# Antibody variants against an IclR-like helix-turn-helix protein

The target was an IclR-like helix-turn-helix domain-containing protein from Xanthomonadales.

Target sequence: MSSEKYINAAQQRALRTLLILADHDLDGLTPGEIARLLATLPSNTTRDLANLRLAGLAEMLANGRWRITPRVAELAQTLQQNLDKARRRLEEIQRRYSRDHKE

Starting Fv, with VH and VL each numbered sequentially: VH: QVQLVQSGAEVKKPGSSVKVSCKASGYTFFIYNIHWVRQAPGQGLEWMGIIYIVAEEIYYNQRFKGRVTITADESTSTAYMELSSLRSEDTAVYYCARTAKSGTYIEYWGQGTLVTVSS VL: DIVMTQTPLSLSVTPGQPASISCRSSQSLLDSDGNILLHWYLQKPGQSPQLLIYKASNRASGVPDRFSGSGSGTDFTLKISRVEAEDVGVYYCMQNLQLPVTFGQGTKLEIK

The two are predicted to dock like this:
């Protein structure tokens, strides 16, 4: 369907590479393993990893395996902090307008 | 612990369809690939296809082209294989199977689902 | 398609004796990273297949060290140094270098 005309295949593949890396342990994955998991060519994975490295989201280990960087964890932590702030704000609003004082 | 739990045995008439489910647990469902493999009574293993869930790619064995549909539902961590236009030759045990972390071999197998096609 | 040929198709072994199963592929199973994409599975009676050996020579977790795999290119061997009663079943080699994934015909191992 033509509703996806703004989709860039290489960008999607790089983002999916990030998802694969984010789920795997700190031992990392080789470019060949990533390419197999994503049904793509090793040369595509090499390009995708280079771009993820430039973005600070992936790093290559001394043994040639790749993993996510701490920046990914920092992004998740920021989201959690924002959710906590929103929850506290909702609780403050409830207390102002509520006869329920248990919380 | 990784588990793949398949739907129960089915008895079908020729010309109908069957849809086998494969519920995954113990790992992050969407990042691993799922194979479907069947085994006719007394016969060897026959590969049917693979779904690369995160890549949104599906590949079929050409011997089943047009009759097999493989899907996955990430919200329920369940993969499906549907085989249409059933014939008696389709009587087999159907397995779902997950790839290893490296993506290079099959590491975990479901318990199998017997599909019997008889008039 | 890559054709996988196993020999023998049936094997009857006295307990404690060695066993050897051969698998030949119609083309090399070496990928561009140097991995050999040949794997061995055992299907015990009434059970699903289970992984024994991956990438030609690596034992899967929990597989006894009496099982070993070797080979390269197109010729591969699974060896059992001392066959035990629990080793009964059908052994399959498998390649996943290319789609479609293909299996050998299977080798049925029985105890004399």
């Amino acid at each position: 369907m033509s509703s996806e005309k703004y989709i860039n295949a290489a960008q999607q593949r790089a983002l999916r590479t990030l998802l694969i890396l984010a789920d795997h342990d700190l031992d990392g994955l080789t470019p060949g393993e990533i390419a197999r998991l994503l049904a793509t060519l090793p040369s595509n994975t090499t390009r995708d990893l280079a771009n993820l490295r430039l973005a600070g989201l992936a790093e290559m280990l001394a043994n040639g395996r790749w993993r996510i960087t701490p920046r990914v964890a920092e992004l998740a932590q920021t989201l959690q902090q924002n959710l906590d702030k929103a929850r506290r704000r909702l609780e403050e609003i409830q207390r102002r307008y509520s006869r329920d004082h248990k919380e | 612990q990784v588990q793949l739990v398949q739907s129960g045995a089915e008895v079908k008439k020729p010309g109908s369809s069957v849809k086998v489910s494969c519920k995954a647990s113990g790992y992050t469902f969407f990042i691993y690939n799922i194979h479907w493999v069947r085994q006719a009574p007394g016969q060897g293993l026959e590969w049917m296809g693979i779904i690369y869930i995160v890549a949104e790619e599906i590949y079929y064995n050409q011997r089943f082209k047009g009759r097999v549909t493989i899907t996955a539902d990430e919200s329920t961590s369940t993969a499906y294989m549907e085989l249409s236009s059933l014939r008696s030759e389709d009587t087999a045990v159907y397995y779902c199977a997950r790839t290893a972390k490296s993506g290079t071999y099959i590491e975990y197998w479901g318990q199998g689902t017997l599909v019997t096609v008889s008039s | 398609d890559i054709v996988m040929t196993q020999t023998p198709l049936s094997l009857s072994v006295t307990p404690g004796q060695p066993a050897s199963i051969s698998c030949r592929s119609s083309q090399s199973l070496l990928d561009s990273d140097g991995n050999i994409l040949l794997h061995w599975y055992l299907q015990k009676p009434g059970q699903s297949p289970q992984l024994l050996i991956y990438k030609a020579s690596n034992r899967a977790s929990g597989v006894p060290d009496r099982f070993s795999g070797s080979g390269s290119g197109t010729d591969f061997t699974l060896k059992i140094s001392r066959v035990e009663a629990e080793d009964v079943g059908v052994y399959y080699c498998m390649q996943n270098l290319q789609l479609p994934v293909t299996f050998g015909q299977g080798t049925k191992l029985e105890i004399k």

All structures and binding effects described here were computed, and none was measured.

## Round 1

Tagged VH Y52→R + VL L97→I, the binder was predicted to bind less readily than its parent, the starting design. In CDR-H2, VH Y52 had rested against target L37 and A39, while VL L97 only grazed target R36. Charged arginine probably suited that nonpolar patch poorly, but the variant could not be placed reliably.

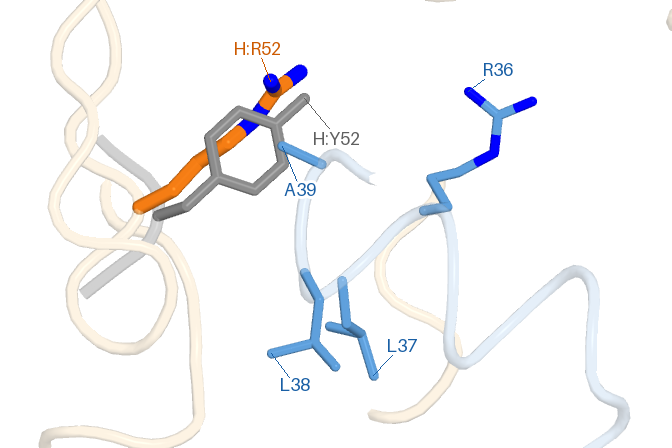
VH Y52→R beside target R36, L37, L38 and A39, with the old side chain gray, the new one orange and target residues blue. Only one of the repeated predictions is pictured each time, with dashes for its possible hydrogen bonds; a bond that most other predictions lack is treated as absent in the text.

## Round 2

VH Y52→N + VH E56→R probably left the modelled binder holding the target less tightly. The pair removed the aromatic ring and replaced the salt-bridge partner of target R16 with a like charge. Either could have hurt, and the new contacts remained uncertain.

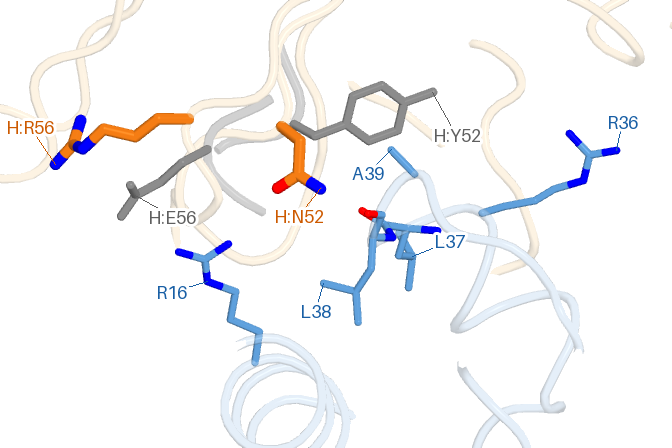
VH Y52→N + VH E56→R, laid onto the parent's pose, near target R16, L37 and A39.

## Round 3

In simulations of the complex, the VH I31→M + VH Y52→R variant was predicted to bind less favorably than the parent. VH I31 in CDR-H1 had fitted against target I20 and D23. No dependable arrangement emerged, and the effect of the more flexible methionine could not be separated from losing the tyrosine.

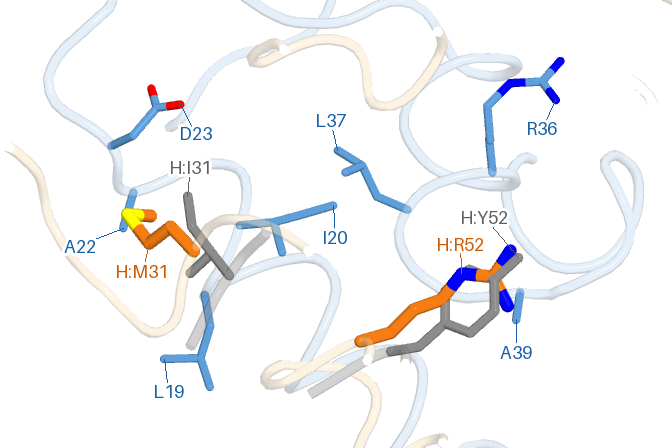
VH I31→M + VH Y52→R near target I20, D23, L37 and A39.

## Round 4

VH Y52→L + VH A100→L amounted to a predicted downgrade in binding. VH A100 in CDR-H3 had only brushed target L37. The variant's position was unresolved, but leucine may have been a poor substitute for a flat ring, too bulky in place of alanine, or both.

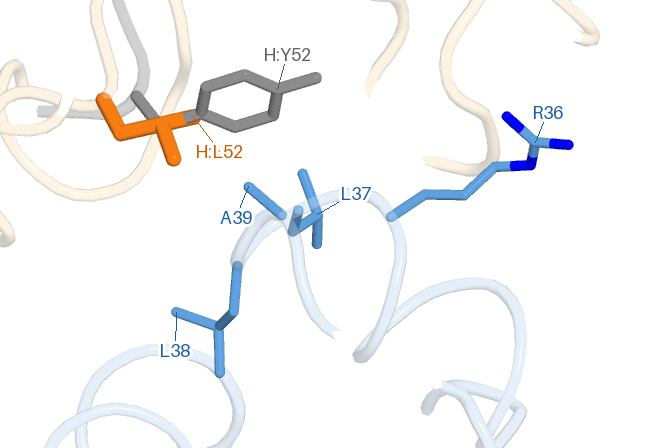
VH Y52→L, laid onto the parent's pose, beside target R36, L37, L38 and A39.

## Round 5

Against the parent, VH K101→Y was predicted to make a poorer binder. This CDR-H3 lysine had lain against target H24 and L29, with a backbone hydrogen bond to H24 and a salt bridge to D25. The variant had no clear binding mode; a rigid, bulky ring may have fitted badly here.

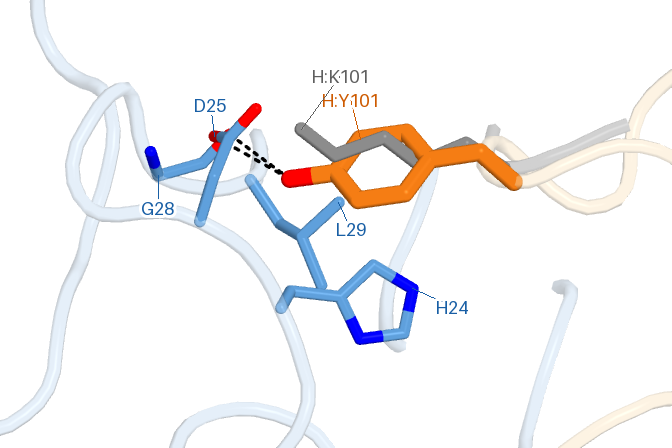
VH K101→Y near target H24, D25 and L29.

## Round 6

The binder with VH Y52→M + VL S32→Y was a weaker computed hit than the parent. Methionine offered target L37 and A39 a nonpolar chain but no ring, and VL S32 had made no lasting target contact. The complex was too uncertain to show what either replacement did.

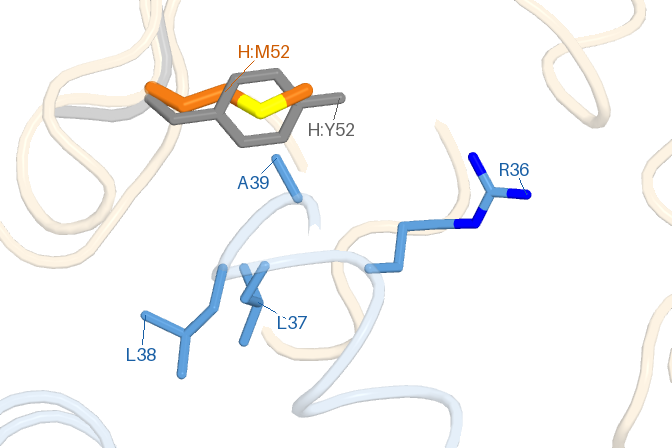
VH Y52→M beside target R36, L37, L38 and A39.

## Round 7

With VH N33→D + VH A100→G, the binder was expected to engage the target less readily. VH N33 had hydrogen-bonded to the backbone of target L37. Aspartate's side chain cannot normally donate such a bond, and glycine may have loosened CDR-H3, though no trustworthy structure supported either explanation. The starting design remained the parent.

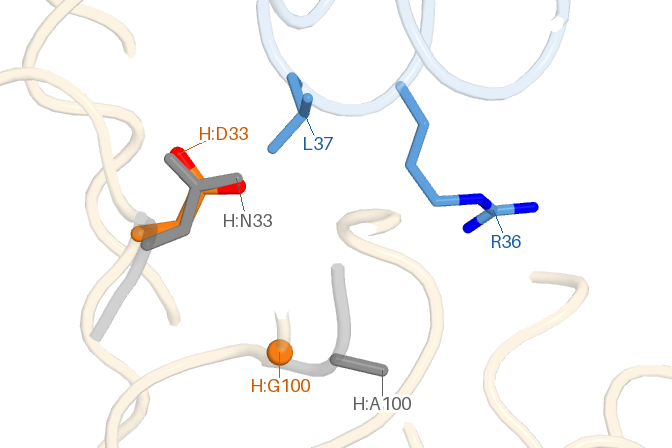
VH N33→D + VH A100→G near target R36 and L37.

## Round 8

VH E57→K probably left the modelled binder holding the target more tightly. The CDR-H2 glutamate had scarcely reached target A39, whereas lysine hydrogen-bonded to its backbone. A long side chain ending in a donor plausibly suited an exposed carbonyl better than an acid did. VH K57 was carried forward.

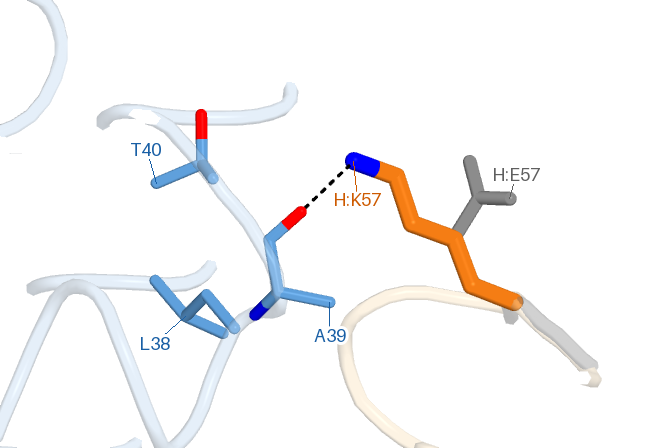
VH E57→K beside target L38, A39 and T40.

## Round 9

In the simulated complex, the VH E56→W + VH S102→Y variant was predicted to bind less favorably than the new parent. VH W56 lay against target Q12 and R16, but the salt bridge to R16 disappeared, as did that arginine's hydrogen bond with the VH A55 backbone. VH Y102 left target E33 for L29 and a hydrogen bond to D25, and VL D33 gained a bond to target T30. These additions apparently did not repay the losses.

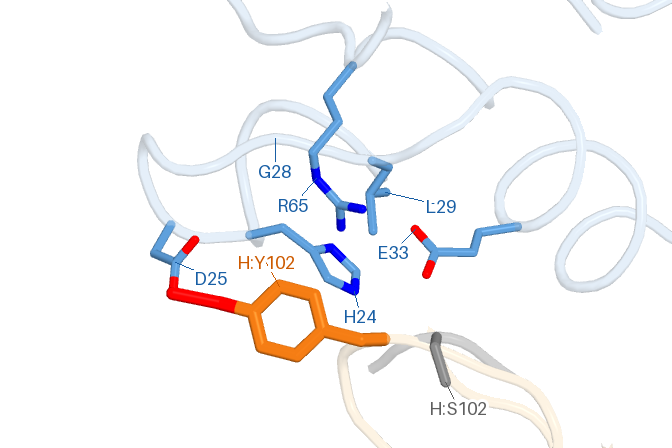
VH S102→Y near target D25, L29 and E33.

## Round 10

VH Y52→Q + VH A55→M was a large downgrade in predicted binding. VH A55 had sat against target L38, its backbone bonded to target R16. Methionine may have crowded that spot while glutamine gave up the ring's packing, but the variant found no convincing placement.

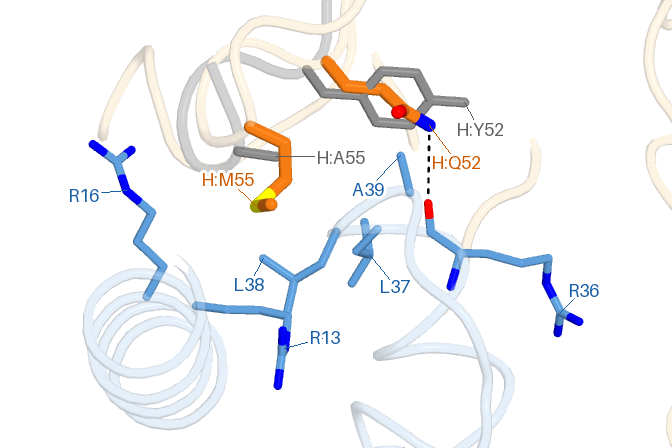
VH Y52→Q + VH A55→M near target R16, L37, L38 and A39.

## Round 11

Compared with the parent, VH T104→Y + VL D31→Y was predicted to make a better binder. Where VH T104 had contacted only target R36, tyrosine spread across the helical target residues G32, E33 and R36 and hydrogen-bonded to the E33 backbone. VL Y31 traded a salt bridge with target R36 for packing against R36 and P42, and VH Y32 settled against target H24. Broader coverage of the helix probably helped. Both substitutions were kept.

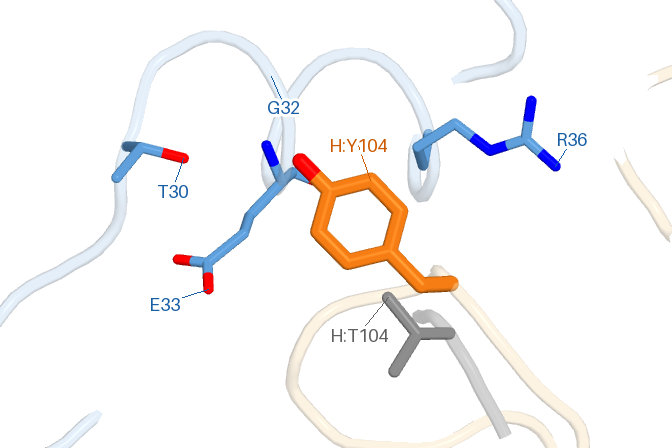
VH T104→Y beside target T30, G32, E33 and R36.

## Round 12

The binder with VH V54→Y + VL N96→E was a far weaker computed hit than the parent. VH V54 had touched target R16 and bonded to it through the backbone, while the VL N96 backbone bonded to target R36. Tyrosine may have been too large, but without a reliable complex the glutamate could not be excluded as the cause.

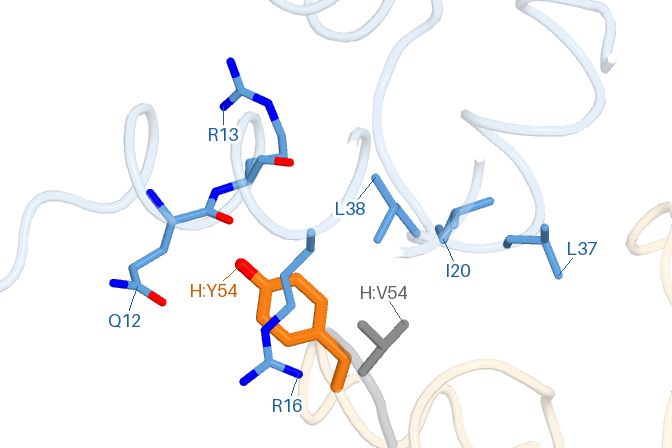
VH V54→Y near target R16, I20, L37 and L38.

## Round 13

Carrying VH V54→I + VL V101→Y, the binder was predicted to bind more readily. VH I54 kept its hold on target R16 and also reached I20 and L38, suggesting that the extra carbon filled a nonpolar gap. VL Y101 skimmed target R36, where valine had made no steady contact. VH N33 gained packing against target L37, while VH T28 lost its packing against target D23. Both substitutions entered the parent, their separate contributions unknown.

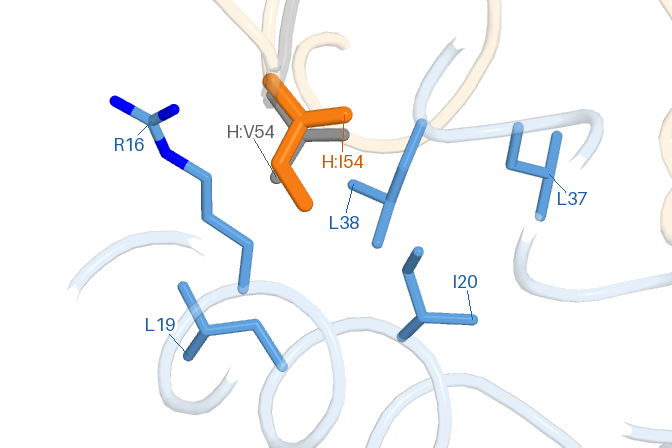
VH V54→I among target R16, L19, I20, L37 and L38.

## Round 14

The reversion VL Y31→D probably left the modelled binder holding the target about as tightly. Aspartate retained neither of tyrosine's contacts with target R36 and P42. VH N33 also lost its packing against target L37, and VH Y104 its bond to target E33. That these losses mattered little suggested VH Y104's packing had supplied most of the gain in round 11. The parent kept VL Y31.

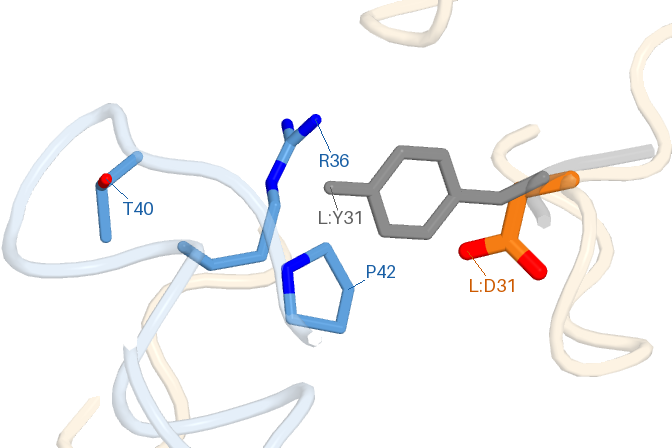
VL Y31→D near target R36, T40 and P42.

## Round 15

In simulations, the VH I53→P + VL N96→S variant was predicted to bind less favorably than the parent. Neither residue at VH 53 steadily touched the target, and VL S96 preserved the backbone bond to target R36. VH G103 and VL Y101 added bonds to that arginine, but VH N33 lost its bond and packing with target L37, and VH Y104 slipped off target G32. Proline may have distorted CDR-H2, though its effect was not isolated.

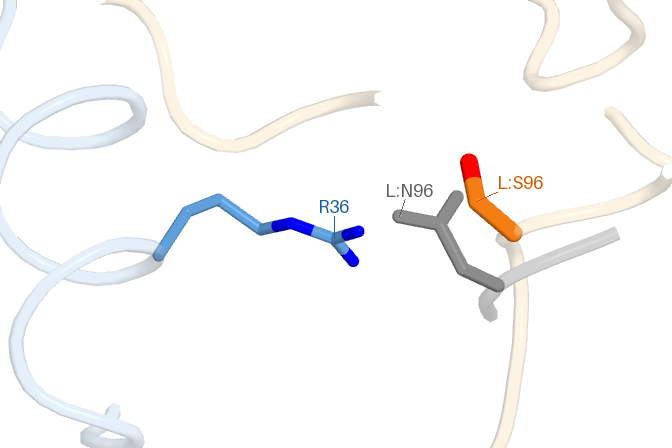
VL N96→S beside target R36.

## Round 16

VH Y52→A + VH I54→R registered as a steep downgrade in predicted binding. Alanine hardly reached target L37 and A39. VH R54 lay along target L19, I20 and L38 and formed a salt bridge with D23, but brought its positive charge close to target R16. VH F30 and I31 lost target L19, and VH T28 lost its bond to target D23. Repulsion and lost packing probably outweighed the gains, which included contacts from VH N33 to target R36 and VH E56 to target R16.

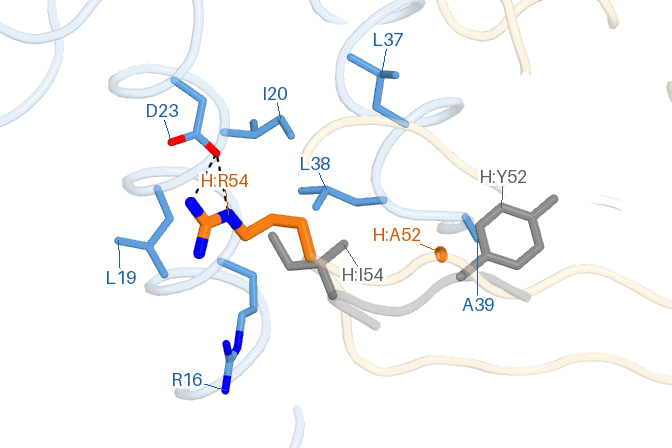
VH Y52→A + VH I54→R near target R16, I20, D23, L37 and A39.

## Round 17

Against the parent, VH K101→S was predicted to leave binding essentially unchanged. Serine kept the backbone hydrogen bond to target H24 but lost the packing there, and VH Y104 lost its bond to target E33. The parent's lysine already lacked its earlier salt bridge to target D25. Together with round 5, this suggested a position that worked through its backbone and disfavored a bulky ring. Lysine stayed.

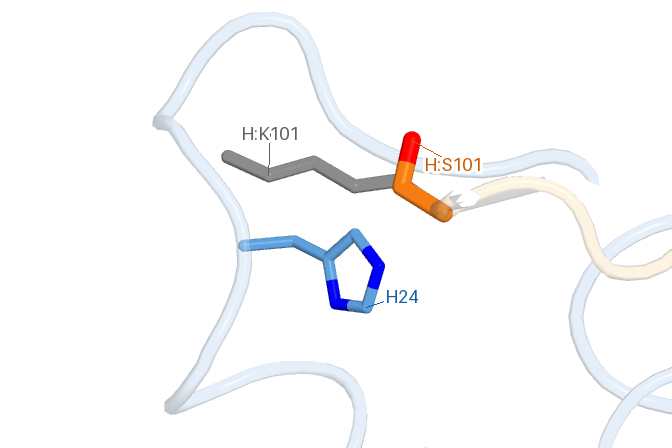
VH K101→S beside target H24.

## Round 18

The binder with VH T28→F was a weaker predicted hit than the parent. The CDR-H1 threonine had hydrogen-bonded to target D23, whereas phenylalanine merely leaned against it. A nonpolar ring was probably a poor exchange for a hydroxyl beside a carboxylate, and threonine was retained.

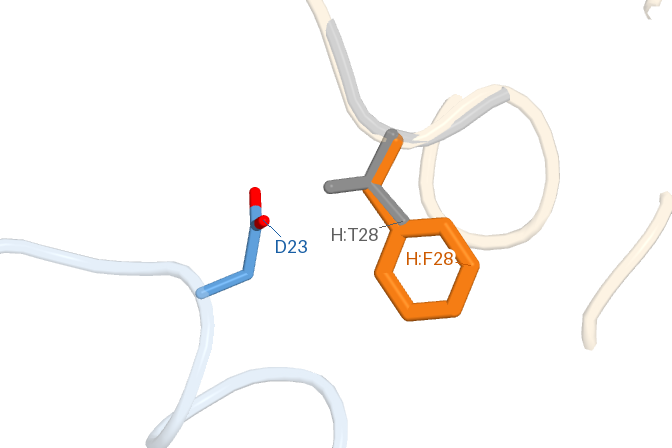
VH T28→F beside target D23.

## The final design and the target's preferences

The best design combined VH V54→I + VH E57→K + VH T104→Y + VL D31→Y + VL V101→Y. It was predicted to bind far better than the start, with moderate confidence in the modelled interface.

Final sequence: VH: QVQLVQSGAEVKKPGSSVKVSCKASGYTFFIYNIHWVRQAPGQGLEWMGIIYIIAEKIYYNQRFKGRVTITADESTSTAYMELSSLRSEDTAVYYCARTAKSGYYIEYWGQGTLVTVSS VL: DIVMTQTPLSLSVTPGQPASISCRSSQSLLYSDGNILLHWYLQKPGQSPQLLIYKASNRASGVPDRFSGSGSGTDFTLKISRVEAEDVGVYYCMQNLQLPYTFGQGTKLEIK

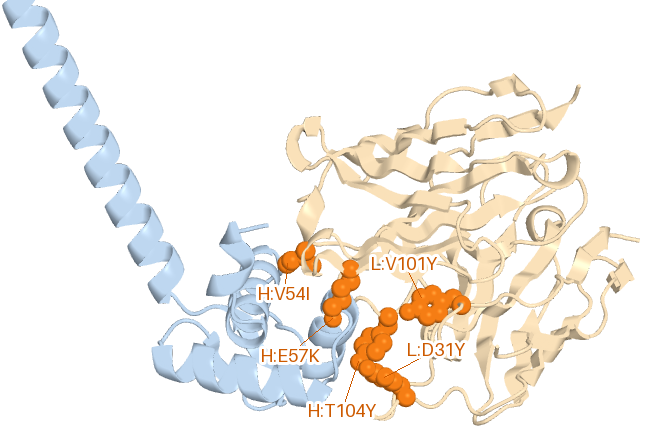
The final complex, with the target pale blue, the binder pale orange and side chains that differ from the start as orange spheres.

The predictions favored an interface carried mainly by VH. In CDR-H2, that meant tyrosine at 52 over target L37 and A39, a branched nonpolar residue at 54 against target I20 and L38, and a small residue at 55. An acid at VH 56 and the backbones of VH 54 and 55 held target R16. These preferences came from paired substitutions, whereas lysine at VH 57, bonding to the target A39 backbone, helped on its own.

Elsewhere, the models favored hydrogen-bond donors at VH 28 and 33, facing target D23 and the L37 backbone, and tyrosine at VH 104 across target G32, E33 and R36. Nonpolar VH F30 and I31 covered target L19 and I20. VH 101 tolerated serine, and VL 31 tolerated aspartate.

The predictions argued against aromatic rings at VH 28 or 101 and, less directly, against bulky or positive side chains near target R16. They also favored keeping VH Y52, since every variant replacing it fared worse, although each carried a second substitution.